Client: The target is a DUF1311 domain-containing protein from Acinetobacter, and the site is a helical surface with a short connecting loop.

The target sequence is: MEFEKILISKFGLGLLMIVMSNLSYAELVQKLSQTQYDQRLQQYTVQINETKKVLDDPSAKSDAATQKHAFCTRLKVYQQIADMSQANIKLGGANIMLMAANSFLERQKQSFTDSGMTEQVFCAASKVEH

The starting antibody Fv is: VH: QVQLQESGPGLVKPSETLSLTCTVSGFSVSKNNLHWVRQAPGKGLEWLGVINLFGNTNYNTPFTSRLTISVDTSKNQFSLKLSSVTAADTAVYYCARQLDLALAHWGQGTLVTVSS VL: EIVLTQSPDFQSVTPKEKVTITCRASQSVSNYLHWYQQKPDQSPKLLIKHASTLVSGIPSRFSGSGSGTDFTLTINSLEAEDAATYYCQQPYYMLETFGQGTKLEIK

Predicted complex (target, then binder):
């Protein structure tokens, strides 16, 4: 979630503050160099891996609110990977990561449909911390 | 059982639009990455493009101005339109389903001849 | 665009012999290289995915190896039914590309 905190926080915006993303969604879809793409992908991967401690460890002792927050964070990060990869589809590995992210997102969409829930409704209550 | 089947006119006049439909069963077009590939007589395979499960398309460079790939979820079909055809577009056209980043399931192919 | 160059273009082979087909990519595609078999008047058939993973139902005489730019398809004991054209393919870079094909015929 560090990327999101940078976007929302009091990050000193100087001449680079537009890149604070909270003013322009277009930056999430901008063309990147291969190095920039790989660096952002690594940052997203770290965020996903942090959710595993809560969601994927059967010995984890987290309350329902913590589990919901971790799950909704995972969904957001996979969506960010998909958006970034689509915008940068000609970079090495981007087609692979897009397919992986889309596969995860489709499975979750199907799970929400089967339960009669939407991600928007389910995750609205989990955006407590910024 | 997974099946894909191409259909459309076998003969198209030069300058007109080639239009093909792939009818699928055993899976949903809205949950899969779907490709078109063609093969001119006696030649190799040529990748034309893909439509992903969210409707985004990528086309091979020579076709970007002439090719449209689309889906019809209600009929469980996806289609190809290639405008302004010439004799060079004469080929067998295949639709294919991607699994594990590979083209795992293929239609039988349909020959399209461009001739006056 | 990634060019995949296969070698040889054509080979006449004797049953029971070992056959090796190569595919060279113009840039690294990691292990994202697939192999297809196409018999006359048939659709392509996926044989090997991700350089070396044999697809379920494909005979074990087929194997694949390599990574990066250099890949090999091997048929360890050729059978008559293996007469076909073989293609390599990469999805690592968009736009996806095929090799030009290698035609095998039985002597």
């Amino acid at each position: 979630m560090e990327f999101e905190k940078i976007l929302i926080s009091k990050f000193g915006l100087g001449l680079l503050m537009i890149v604070m993303s909270n003013l322009s969604y277009a930056e999430l879809v901008q063309k990147l160099s291969q190095t920039q793409y790989d660096q952002r992908l690594q940052q997203y991967t770290v965020q996903i891996n942090e959710t595993k401690k809560v969601l994927d460890d059967p010995s984890a002792k987290s309350d329902a609110a913590t589990q919901k927050h971790a799950f909704c964070t995972r969904l957001k990060v996979y969506q960010q990977i998909a958006d970034m990869s689509q915008a940068n589809i000609k970079l090495g590995g981007a087609n692979i990561m897009l397919m992986a992210a889309n596969s995860f997102l489709e499975r979750q969409k199907q799970s929400f449909t089967d339960s009669g829930m939407t991600e928007q409704v389910f995750c609205a209550a989990s955006k407590v911390e910024h | 059982q997974v099946q894909l089947q191409e259909s459309g006119p076998g003969l198209v006049k030069p300058s007109e639009t080639l239009s093909l439909t792939c009818t699928v069963s055993g899976f949903s077009v809205s949950k899969n990455n779907l490709h078109w590939v063609r093969q001119a007589p006696g030649k190799g395979l040529e990748w034309l493009g893909v439509i992903n499960l969210f409707g985004n398309t990528n086309y091979n460079t020579p076709f970007t101005s002439r090719l449209t790939i689309s889906v019809d979820t209600s009929k469980n079909q996806f289609s190809l339109k290639l405008s302004s055809v010439t004799a060079a577009d004469t080929a067998v056209y295949y639709c294919a389903r991607q699994l594990d980043l590979a083209l795992a399931h293929w239609g039988q192919g349909t020959l399209v001849t461009v001739s006056s | 665009e990634i060019v995949l160059t296969q070698s040889p273009d054509f080979q006449s082979v004797t049953p029971k012999e070992k056959v090796t087909i190569t595919c060279r990519a113009s840039q690294s595609v990691s292990n994202y290289l697939h192999w297809y078999q196409q018999k006359p008047d048939q659709s392509p058939k996926l044989l090997i995915k991700h350089a070396s993973t044999l697809v379920s139902g494909i005979p074990s005489r087929f194997s694949g190896s390599g990574s990066g730019t250099d890949f090999t398809l091997t048929i360890n004991s050729l059978e008559a039914e293996d007469a076909a054209t073989y293609y390599c393919q990469q999805p690592y870079y968009m736009l996806e590309t095929f090799g030009q094909g290698t035609k095998l015929e039985i002597k």

Consultant: All structures and binding effects here are computed predictions, not laboratory measurements. H: and L: mark the antibody's heavy and light chains, and target residues have no prefix. Numbering runs sequentially along each chain, without an antibody scheme.

Client: The first trial is H:L53H, in CDR-H2, where the leucine rests against N102 and E106. What happens?

Consultant: The change is predicted to destabilize the complex greatly, so the leucine stays. No reliable pose emerges, but a polar ring may be a poor substitute for aliphatic packing against this helix.

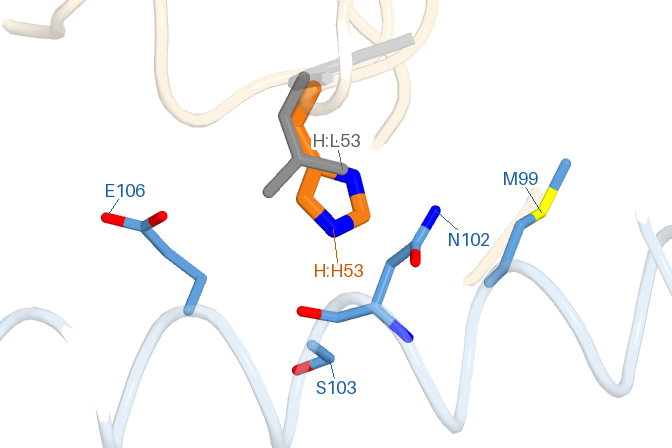
H:L53H overlaid on the earlier pose near N102 and E106, with the old side chain gray, the new one orange and target residues blue. Throughout, dashed lines are the polar contacts of just the one model drawn; the text goes by what most predictions agree on, which may be fewer bonds.

Client: Its neighbor H:F54 touches N102. What about H:F54Y?

Consultant: That is predicted to destabilize the complex, and the start remains the best design so far. The variant's placement is uncertain, so contacts cannot explain the cost of the added hydroxyl.

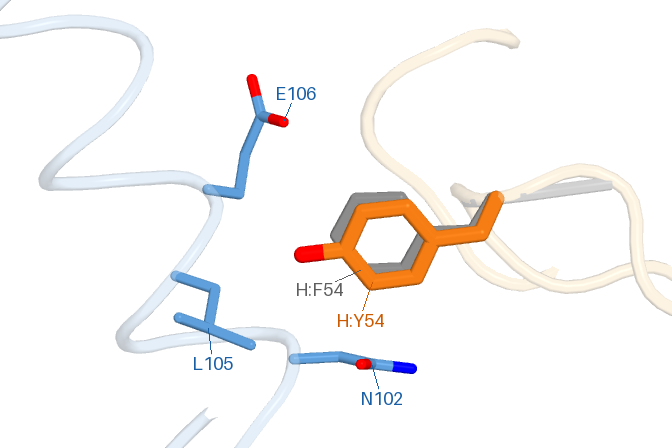
H:F54Y overlaid on the earlier pose, beside N102, L105 and E106.

Client: And H:F54R, replacing that same ring against N102?

Consultant: Arginine is predicted to stabilize the complex and is carried forward. It keeps the N102 contact and forms a salt bridge with D83. Its long stem probably supplies the packing while its positive tip reaches a carboxylate that phenylalanine cannot pair with.

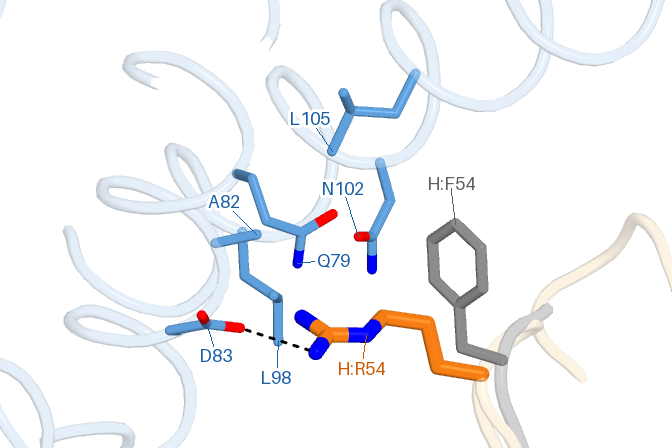
H:F54R with surrounding target residues, including D83 and N102.

Client: Next comes H:R54Y + H:N56G. The arginine engages D83 and N102, and the asparagine, also in CDR-H2, lies against Q86.

Consultant: Relative to the best design so far, the pair is predicted to destabilize the complex and is dropped. Tyrosine touches N102 and hydrogen bonds to both the side chain and backbone of E106, but the salt bridge disappears and glycine has no lasting contact. The new bonds apparently fail to cover those losses, though the two changes cannot be judged separately.

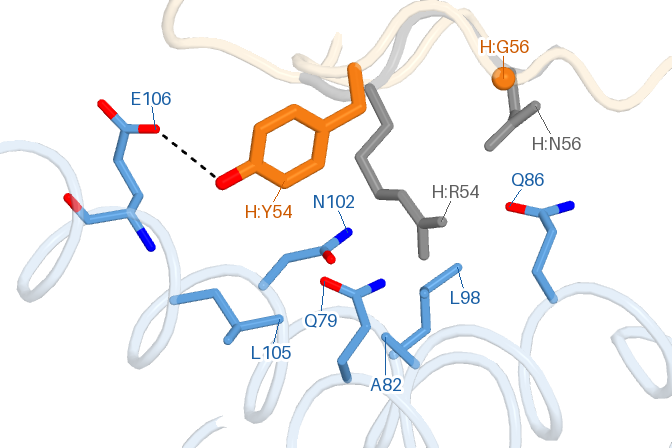
H:R54Y + H:N56G, with target residues including Q86, N102 and E106.

Client: How does H:Q98T + L:E96Y fare? The CDR-H3 glutamine leans on M99, and the CDR-L3 glutamate hydrogen bonds to N95.

Consultant: A large destabilization is predicted, and the pair is set aside. There is no trustworthy pose to inspect. Shortening one side chain could cost packing, and enlarging the other could disrupt the bond to N95, but this trial cannot tell which matters.

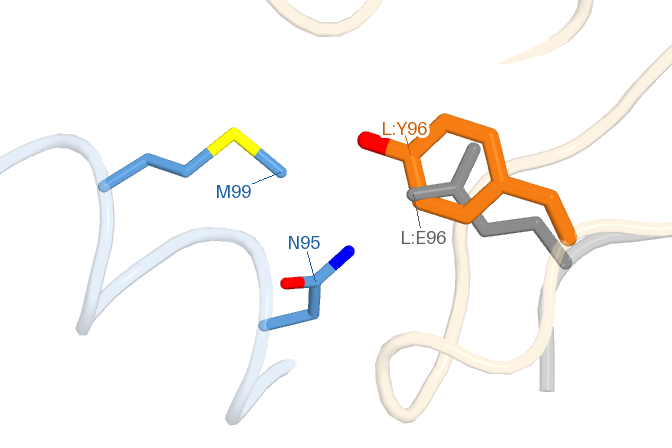
L:E96Y overlaid on the earlier pose, near N95 and M99.

Client: In CDR-H3, H:L101 sits against I96 and M99. What does H:L101F do?

Consultant: It is predicted to stabilize the complex, and joins H:F54R in the best design so far. Phenylalanine holds both contacts and also reaches A100. These three target residues form a nonpolar patch, which the larger ring probably covers more fully, shielding it from water.

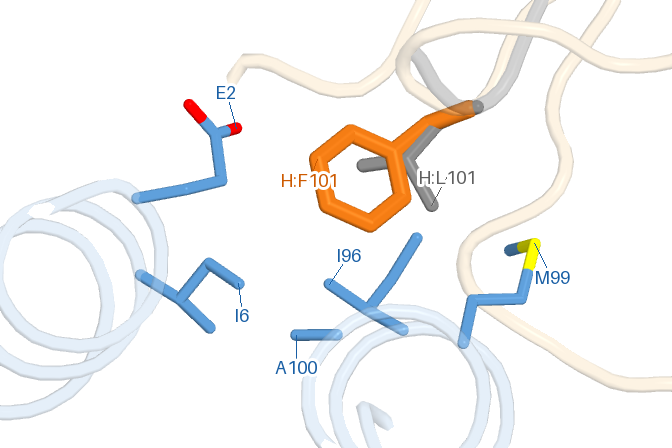
H:L101F by I96, M99 and A100, with the old binder overlaid on the new pose.

Client: Now take H:R54Y + H:D100N. The arginine contacts D83 and N102, while the CDR-H3 aspartate has no consistent target partner.

Consultant: Together they are predicted to destabilize the complex severely, so neither is kept. Tyrosine touches N102 without the salt bridge, and asparagine finds no steady partner either. The pose shifts, with H:K31 losing E106 and Q110, and H:N52 losing a hydrogen bond to Q86. Losing the charge pair plausibly contributes, but the aspartate might also help shape its own loop.

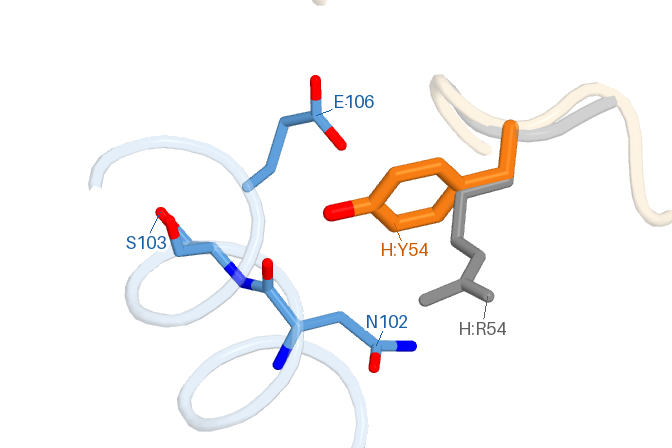
H:R54Y near N102, S103 and E106, with the old binder overlaid on the new pose.

Client: L:Y32, in CDR-L1, lies against I96. What follows from L:Y32F?

Consultant: Predicted stability is essentially unchanged, and tyrosine stays. Phenylalanine still meets I96 and also touches I6, which suggests that the ring does the work and the hydroxyl adds little.

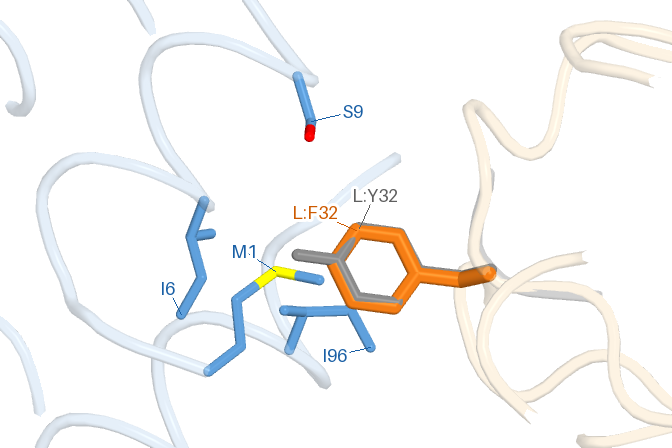
L:Y32F with target residues M1, I6, S9 and I96.

Client: H:Q98T + L:E96Y comes up again, now with H:F101 present. The original residues still contact M99 and N95, respectively.

Consultant: Once more the pair is predicted to destabilize the complex greatly, and it is discarded. The pose is again unresolved. Whatever this combination disturbs, the added phenylalanine packing does not seem to compensate.

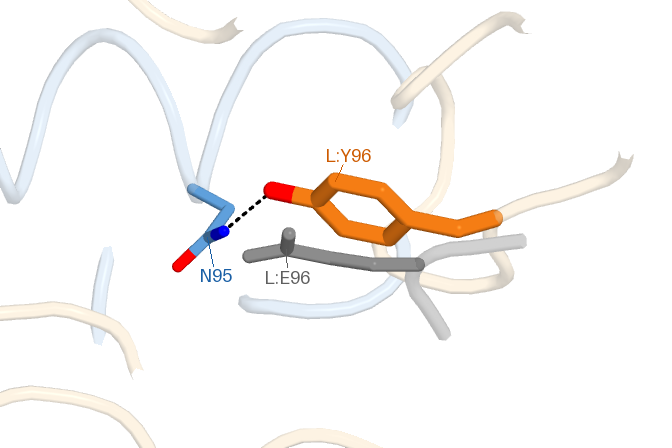
L:E96Y beside target residue N95.

Client: What about H:Q98T + L:N31K? The glutamine packs against M99, and the CDR-L1 asparagine makes no regular contact with the target.

Consultant: This pair is predicted to stabilize the complex, and both changes enter the best design so far. Threonine only grazes M99 and lysine has no steady partner, so the contacts do not explain the gain, and neither change can take the credit alone. Since threonine is acceptable here, L:E96Y looks the likelier source of trouble in the earlier pairing.

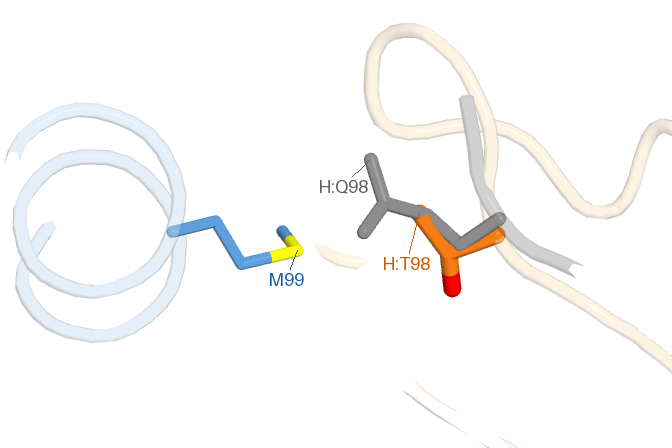
H:Q98T beside target residue M99.

Client: In CDR-L3, L:Y93 covers L91 and G92 of the target's loop. How does L:Y93S compare?

Consultant: The prediction is a sharply destabilized complex, so tyrosine is retained. Serine makes a backbone hydrogen bond to N95 but gives up the loop packing. Nearby, L:M94 gains contact with K90, L:Y92 bonds to the G93 backbone through its side chain instead of its backbone, and L:E96 loses its bond to N95. The ring probably both covers the loop and keeps its neighbors aligned.

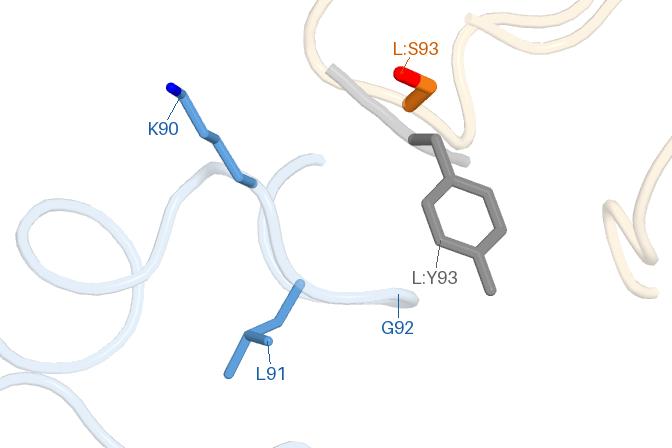
L:Y93S with target residues K90, L91 and G92.

Client: L:Y92 lies over G92 and G93, with a backbone-to-backbone hydrogen bond to G93. What is the effect of L:Y92S?

Consultant: It is predicted to destabilize the complex strongly and is not adopted. The antibody takes a different pose, in which serine hydrogen bonds to N49, outside the original site. Glycines leave the backbone exposed for a flat ring to lie on, and serine is probably too small for that role.

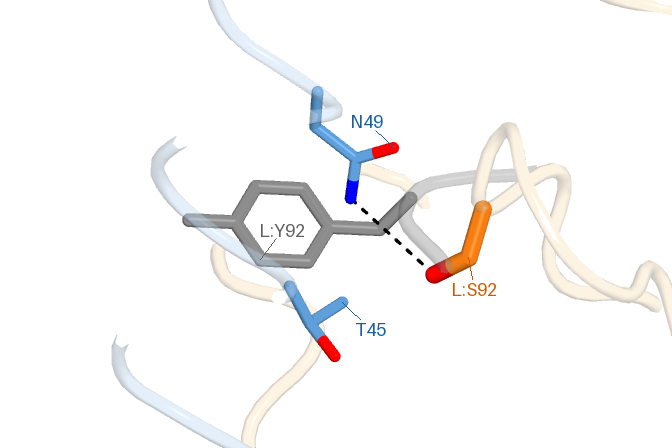
L:Y92S near T45 and N49, with the old binder overlaid on the new pose.

Client: H:N33, in CDR-H1, touches M99. What comes of H:N33D?

Consultant: The complex is predicted to be about as stable as before, so asparagine remains. Aspartate only brushes M99, suggesting that this contact contributes little and that a similarly sized, charged residue is tolerated.

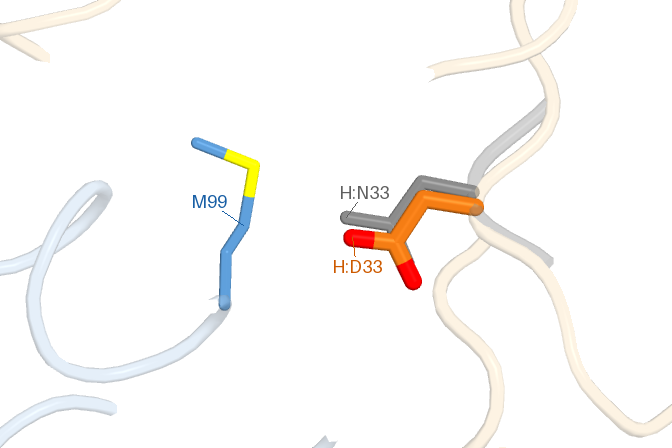
H:N33D beside target residue M99.

Client: And L:Y32R, at the tyrosine that rests on I96?

Consultant: Arginine here is predicted to destabilize the complex greatly, and tyrosine stays. No dependable pose is available. Given that phenylalanine is tolerated, the likely reason is that nonpolar I96 suits an aromatic face better than a flexible, charged side chain.

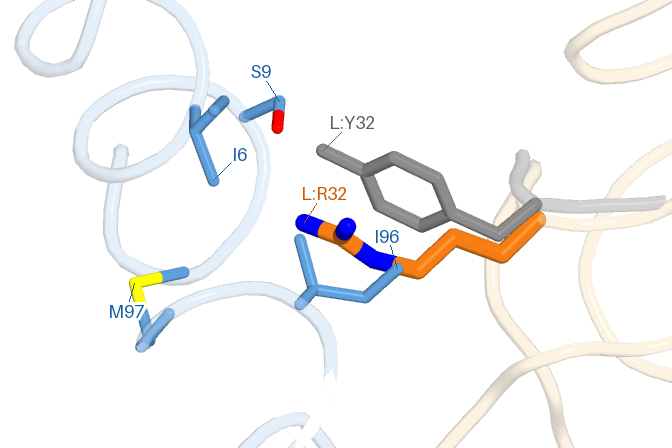
L:Y32R overlaid on the earlier pose, near I6, S9, I96 and M97.

Client: Which design is best overall?

Consultant: The one carrying H:F54R + H:Q98T + H:L101F + L:N31K. It is predicted to form a far more stable complex than the start, and its interface is modelled with confidence.

Its sequence is: VH: QVQLQESGPGLVKPSETLSLTCTVSGFSVSKNNLHWVRQAPGKGLEWLGVINLRGNTNYNTPFTSRLTISVDTSKNQFSLKLSSVTAADTAVYYCARTLDFALAHWGQGTLVTVSS VL: EIVLTQSPDFQSVTPKEKVTITCRASQSVSKYLHWYQQKPDQSPKLLIKHASTLVSGIPSRFSGSGSGTDFTLTINSLEAEDAATYYCQQPYYMLETFGQGTKLEIK

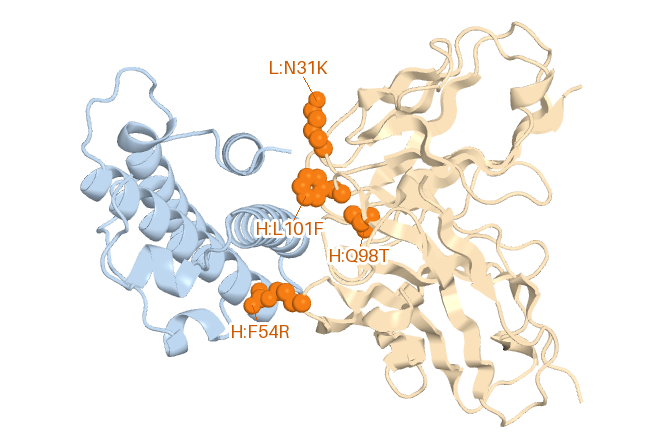
The whole final complex, with the target pale blue, the binder pale orange and side chains that differ from the start as orange spheres.

Client: So what does this target want from a binder?

Consultant: The predictions favor aromatic rings over its nonpolar patch and loop: phenylalanine at H:101 against I96, M99 and A100, tyrosine or phenylalanine at L:32 against I96, and tyrosines at L:92 and L:93 across L91, G92 and G93. They also favor arginine at H:54, pairing with D83, and leucine at H:53, against N102. Threonine at H:98 and lysine at L:31 are supported only as a pair.

Polar contacts complete the modelled interface. L:E96 and the backbone of L:P91 bond to N95, while H:K31 engages E106 and Q110.

The predictions argue against shrinking either CDR-L3 tyrosine to serine, and against arginine at L:32, histidine at H:53, tyrosine at H:54 and probably tyrosine at L:96. In these variants, a new hydrogen bond does not appear to make up for lost ring packing or a lost salt bridge.